Reading a nanobody interface on a ChrR-like cupin

The target is a ChrR-like cupin domain-containing protein from unclassified Candidatus Rokubacteria, possibly a single domain of it: MIPAPVSLFVNAGDVAWTERRPGVSLKVLWEDPDGRHKAMLMRYAPGATIPRHRHLGDEQIFVLEGSVADDTGVCTAGNYARRPPGCLHSVVSETGALVFAVTSGPTEVL

The starting binder is a nanobody (VHH) of 114 residues: DVQLQESGGGLVQAGGSLRLSCAASGSTVDDLDIGWWRQAPGKEREFVARISLGGIIFLADSVKGRFTISIDSAENTLALQMNRLKPEDTAVYYCFASDDSEYWGQGTQVTVSS

Residues are numbered sequentially along each chain, not by an antibody scheme. The site on the target includes strand residues T18, R20, R21, L26, V28, E31, K38, I50 and H53, the loop from D32 to R36, and further loop residues at P51 and from P106 to V109. All structures and binding effects here are computational predictions, with no experimental measurement behind them.

In the starting model, the binder's framework residues W37 and F47 and its CDR2 residues R50 and F58 gather around target E31 and the loop that follows. CDR1 reaches target R20 and K38, while CDR3 meets R20, R21 and the stretch from P106 to V109. Mutations are always in the binder, and each variant is built on and compared with the incumbent, the best design so far.

1. G54L, in CDR2, is predicted to be deleterious. The glycine has no steady contact with the target, and with leucine the model finds no reliable binding arrangement. No lost contact explains this, though the loop may, in this sequence, depend on glycine's flexibility or small size. The starting design remains the incumbent.

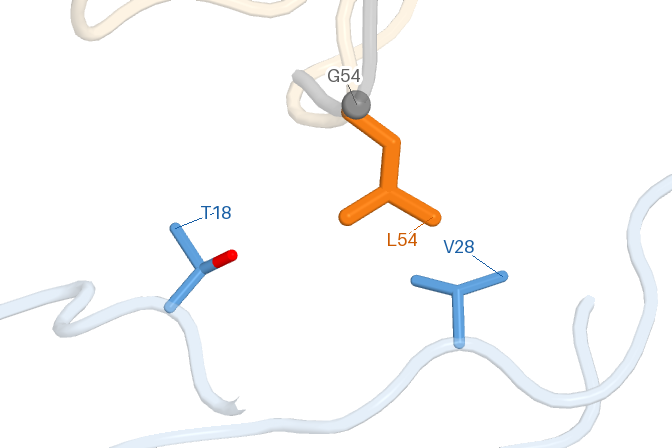
G54L beside target T18 and V28, with the old side chain in gray, the new one in orange and target residues in blue. In every panel, a dashed line is a polar contact in that particular model; the discussion ignores those that don't recur across predictions.

2. With S52N and F58Y, both in CDR2, predicted binding is improved. Binder S52 only grazes target E31, whereas N52 hydrogen-bonds to it. Y58 keeps the phenylalanine's packing against target E31 and P33 and adds its own hydrogen bond to E31. An amide and a phenolic hydroxyl are both good donors for a carboxylate, so either could be responsible. Both mutations are carried forward.

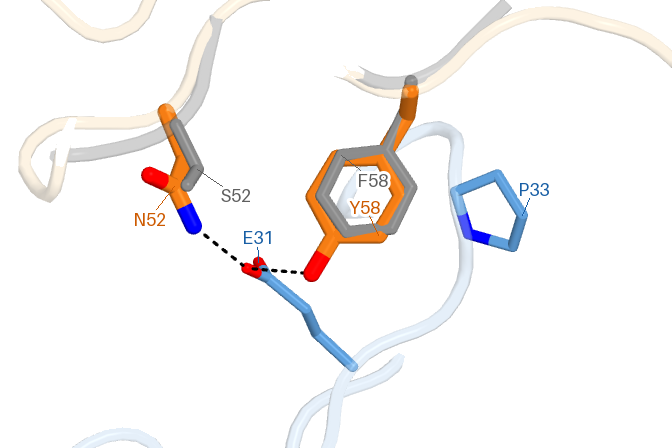
S52N and F58Y with target E31 and P33.

3. Y58K makes the nanobody much less likely to bind, by the model. The tyrosine hydrogen-bonds to target E31 and rests against E31 and P33, but the lysine variant cannot be placed with confidence. Although lysine could in principle pair with glutamate, it lacks a flat face to lay against proline, which suggests that the ring matters more here than a complementary charge. Y58 stays.

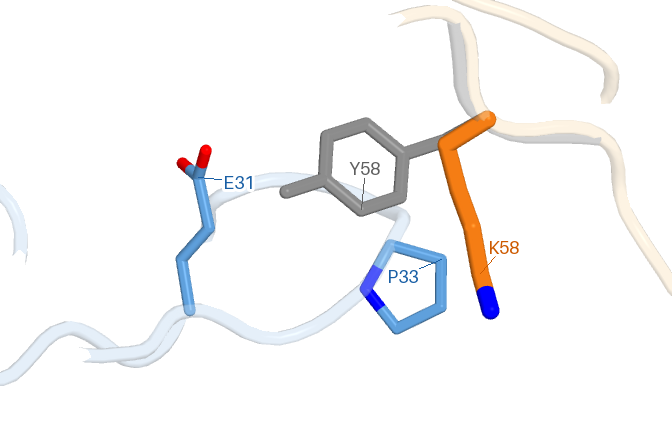
Y58K, laid onto the earlier design's pose, with target E31 and P33.

4. R50L, in CDR2, is predicted to be strongly deleterious. The arginine forms a salt bridge with target E31, hydrogen-bonds to the backbone of D32 and P33, and packs against D34, despite lying near the like charge of K38. Leucine can supply none of those polar bonds, and no convincing complex emerges. This single change points to R50 as an anchor, and the arginine is retained.

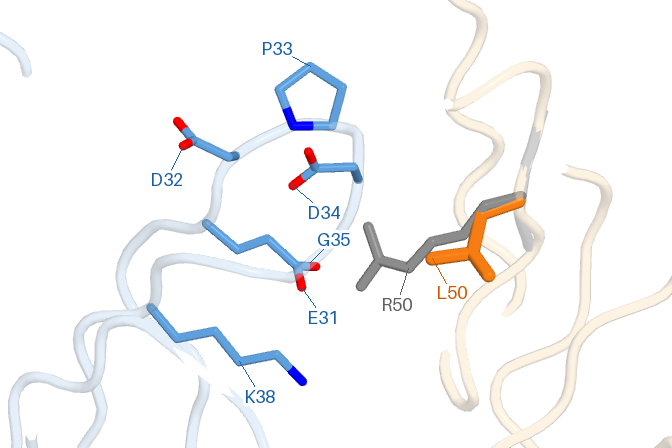
R50L, superimposed on the earlier design's pose, with target E31, the D32 to G35 loop and K38.

5. Predicted binding is reduced by L53T in CDR2 together with E102D in CDR3. In the incumbent, L53 packs against target T18, while the smaller threonine makes no lasting contact. Binder E102 forms a salt bridge with target R36 and packs against P106; aspartate, one methylene shorter, keeps only the packing. Binder R50 is also no longer close to target K38. Both new side chains seem to lack reach, but their effects cannot be separated, and neither is kept.

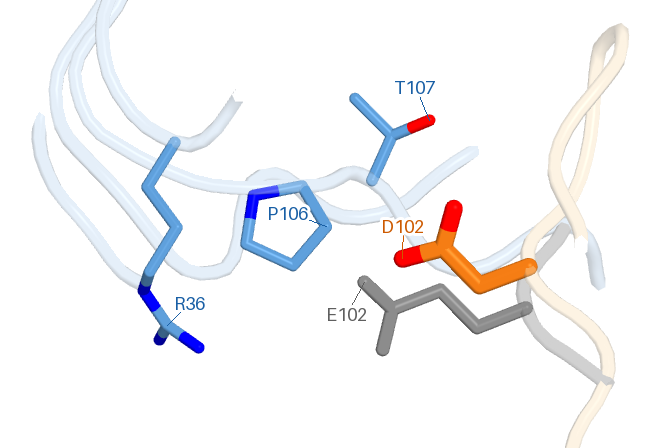
E102D with target R36, P106 and T107.

6. Combining D33Y in CDR1 with N52D greatly reduces predicted binding. Binder D33 sits near the like charge of target E31, so replacing it might seem helpful, yet the variant has no dependable pose. N52D exchanges a hydrogen-bond donor to E31 for a negative charge, which would probably be repelled, and tyrosine at 33 may be too bulky. Either could account for the result, and the incumbent stands.

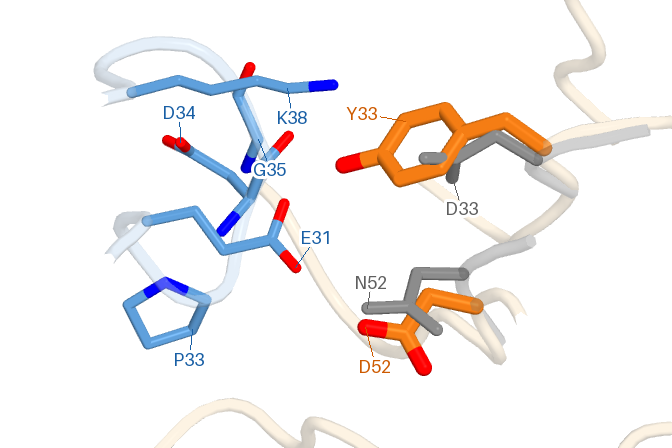
D33Y and N52D, laid onto the earlier design's pose, near target E31, P33, D34 and K38.

7. N52K with E102L is far less likely to bind, by the model, which settles on no clear arrangement. Leucine cannot reproduce the salt bridge from binder E102 to target R36. Lysine replaces the compact amide bonded to target E31 with a long cation, which may fit poorly where binder R50 already pairs with that glutamate. The pair is discarded without showing which mutation costs more.

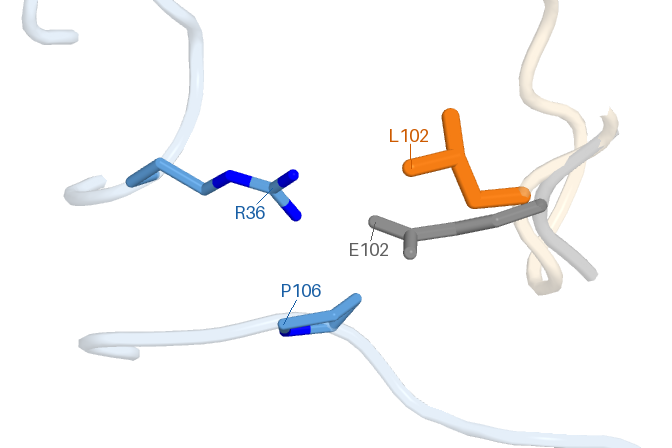
E102L, overlaid on the earlier design's pose, with target R36 and P106.

8. L53F with D100L, the latter in CDR3, is predicted to be beneficial. Where L53 touches only target T18, the phenyl ring spreads across T18, R20, L26 and V28. Binder D100 has salt bridges to target R20 and R21; leucine gives these up and packs against R21, I50, P51 and V109. The backbone hydrogen bond to target T107 survives, a backbone-to-backbone bond with E108 appears, and binder D31 gains a backbone hydrogen bond to R20. Burying nonpolar surface plausibly outweighs ion pairs that must compete with water. Both mutations enter the incumbent.

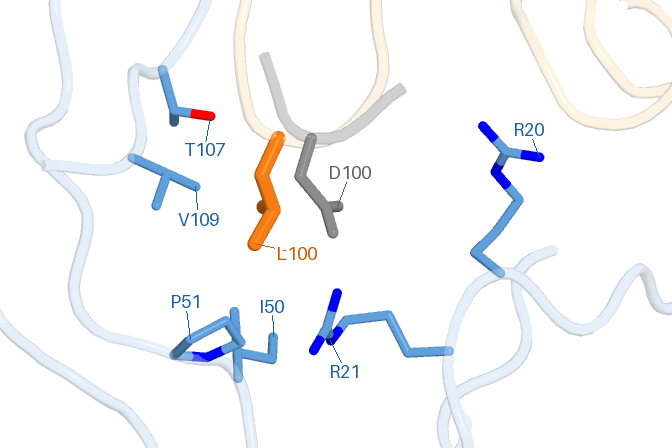
D100L with target R20, R21, I50, P51, T107 and V109.

9. For R50W with L100Q, predicted binding is sharply reduced, and the model cannot dock the variant reliably. Tryptophan is large but cannot replace the arginine's salt bridge to target E31, and glutamine brings a polar group to the patch around target I50, P51 and V109. Given variant 4, losing R50 may be enough, so little can be concluded about glutamine. Neither mutation is adopted.

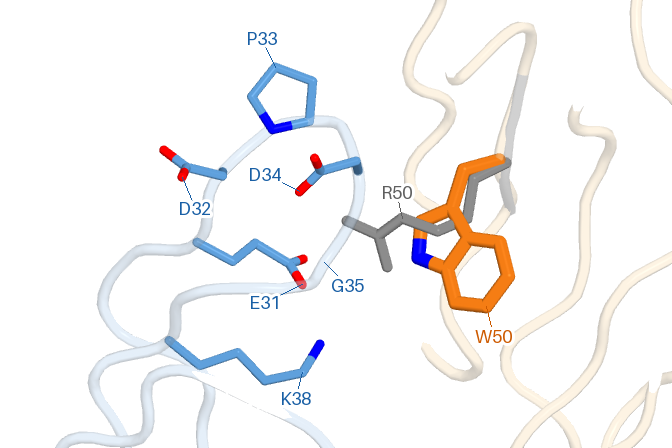
R50W, laid onto the earlier design's pose, with target E31, D32, P33, D34 and K38.

10. F96V and S101G, both in CDR3, make the design more likely to bind, by the model. F96 only brushes target R36, and valine has no steady contact. S101 hydrogen-bonds to the backbone of target V109, while glycine merely skims T107, E108 and V109. These local losses do not explain the gain. Elsewhere, binder D99 acquires a salt bridge with target R20, and binder L100 picks up packing against H53 while losing its backbone bond to E108. The smaller residues may let CDR3 settle differently, and both are kept.

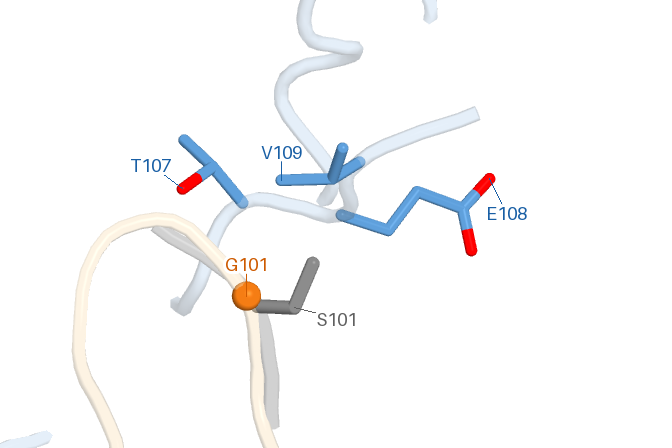
S101G with target T107, E108 and V109.

11. D31Q in CDR1 with R50H is predicted to be highly deleterious, leaving no trustworthy pose. Binder D31 bonds to target R20 through a backbone hydrogen bond, which need not depend on an aspartate side chain. Histidine, however, is shorter than arginine and mostly uncharged, making it a poor substitute at target E31 and the backbone of D32 and P33. Position 50 is the likelier cause, although it is not isolated here. The incumbent is unchanged.

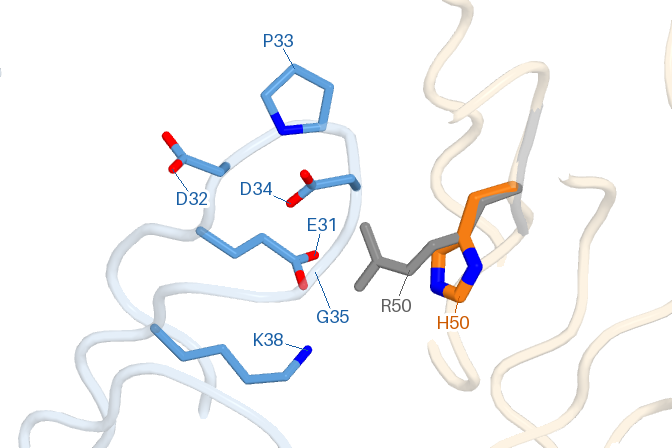
R50H, superimposed on the earlier design's pose, with target E31, D32, P33, D34 and K38.

12. F53E with D99S, in CDR3, reduces predicted binding. Glutamate retains only target T18 of the residues covered by the ring, and its charge is ill suited to L26 and V28. Serine gives up the salt bridge from binder D99 to target R20 and scarcely reaches that residue. The backbone bond from binder D31 to R20 also disappears. Several losses thus coincide around R20, and both mutations are dropped.

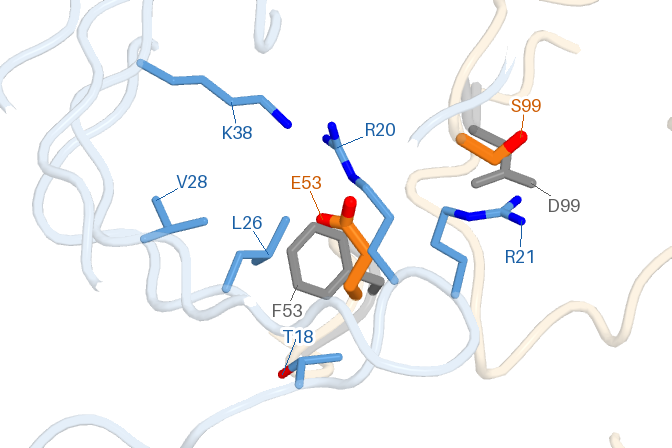
F53E and D99S near target T18, R20, R21, L26 and V28.

13. The pair F53L and L100E is less likely to bind, by the model. Leucine at 53 again reaches only target T18. E100 makes a salt bridge with target R21, packs against R21 and P51, and keeps the backbone bond to T107, but it loses I50, H53 and V109. Binder D31 and D99 also lose their bonds to target R20. The new ion pair apparently cannot offset these losses, so F53 and L100 remain.

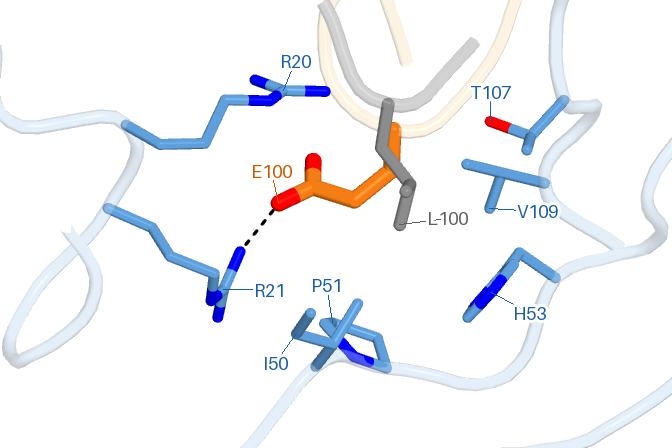
L100E with target R20, R21, I50, P51, H53, T107 and V109.

14. G54L, now made on the current incumbent, improves predicted binding. Glycine still has no steady contact, and leucine only lightly touches target T18 and V28, while the salt bridge from binder D99 to target R20 is lost. The contacts alone are a thin explanation. This same mutation is predicted to be deleterious in variant 1, so its effect depends on the surrounding sequence; perhaps the neighbouring N52 and F53 now hold CDR2 in a way that accommodates it. L54 is carried forward.

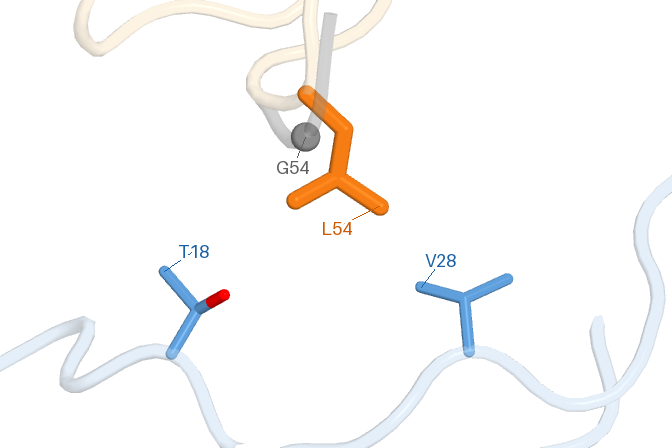
G54L with target T18 and V28.

15. N52F with E102H is predicted to be severely deleterious, and no confident complex forms. Phenylalanine cannot donate the hydrogen bond that N52 makes to target E31. Binder E102 at this stage pairs with target R36, packs against P106 and shares a backbone-to-backbone bond with T107, and histidine lacks the negative charge for the first of these. As in variant 7, both positions change together, so the loss cannot be divided between them. Both mutations are rejected.

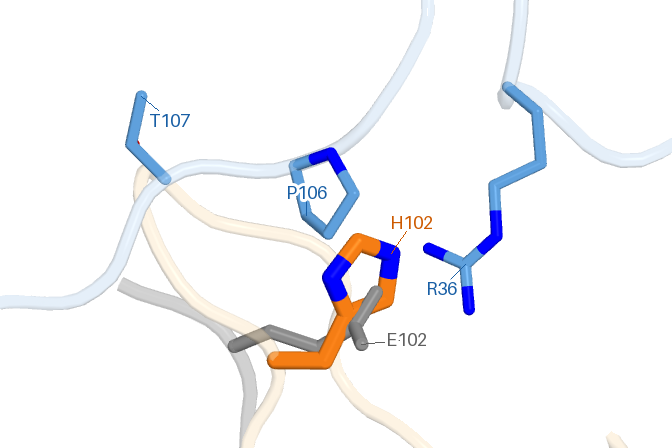
E102H, overlaid on the earlier design's pose, with target R36, P106 and T107.

16. With L100E alone, predicted binding is reduced. Glutamate forms a salt bridge with target R21 and preserves both the backbone bond to T107 and packing against V109, but it gives up I50, P51 and H53. This isolates position 100 and supports the inference from variants 8 and 13 that nonpolar packing is worth more here than pairing with a nearby arginine. Leucine is retained.

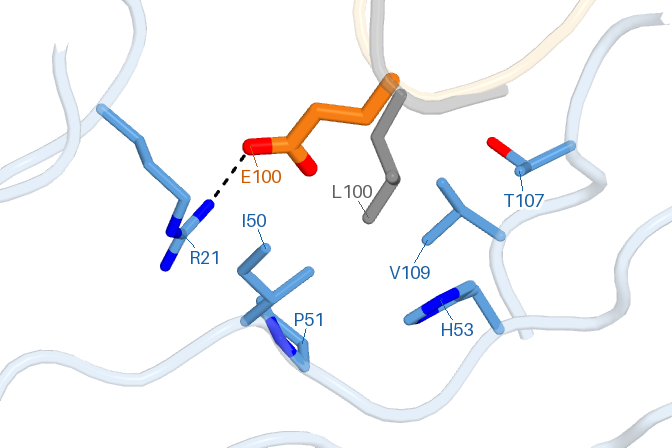
L100E with target R21, I50, P51, H53, T107 and V109.

17. L54M with Y58F leaves predicted binding essentially unchanged. Methionine packs against target V28, which leucine only grazes. Phenylalanine keeps the ring against target E31 and P33 but loses the hydrogen bond to E31. Either both effects are small or they cancel. Read alongside variant 3, this suggests that the ring at 58 matters more than its hydroxyl. The incumbent keeps L54 and Y58.

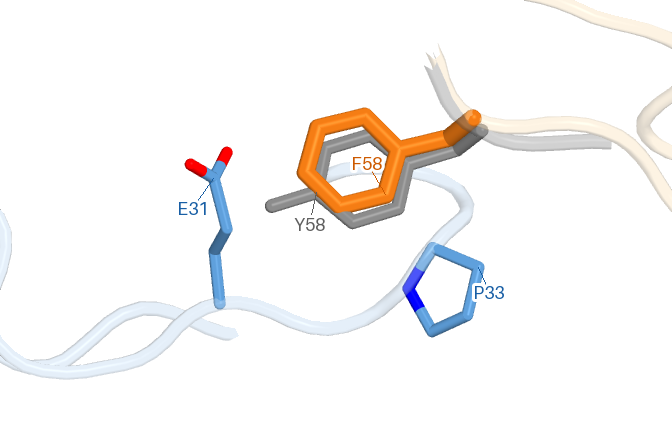
Y58F with target E31 and P33.

The best design overall is variant 14, which carries S52N, L53F, G54L, F58Y, F96V, D100L and S101G. It is far more likely to bind than the starting nanobody, by the model, and its interface is predicted with confidence.

Its sequence is: DVQLQESGGGLVQAGGSLRLSCAASGSTVDDLDIGWWRQAPGKEREFVARINFLGIIYLADSVKGRFTISIDSAENTLALQMNRLKPEDTAVYYCVASDLGEYWGQGTQVTVSS

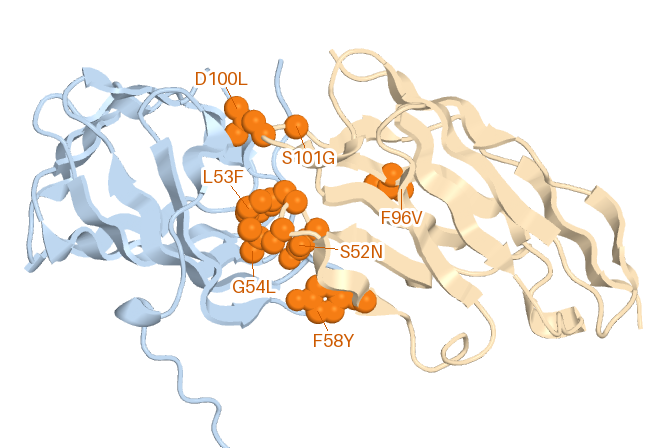
The final complex, with the target in pale blue, the binder in pale orange and side chains that differ from the start as orange spheres.

Around target E31 and its adjoining loop, the predictions favor arginine at binder position 50, a compact neutral donor such as asparagine at 52, and an aromatic ring at 58. Framework W37 and F47 also pack against this loop, and binder D33 pairs with target K38 in the final model, though none of these three is tested alone. At binder 102, glutamate has the charge and length to reach target R36. The evidence for 52 and 102 comes only from paired mutations.

On the nonpolar patches, the predictions favor phenylalanine at binder 53, covering target T18, R20, L26 and V28, and leucine at 100, against I50, P51, H53 and V109. Valine at 96 and glycine at 101 are favored as a pair, and leucine at 54 only in the later sequence context. The predictions argue against replacing R50, putting lysine at 58, placing charged or bulky residues at 52, shrinking the side chains at 53 and 102, or trading the packing at 100 for a salt bridge.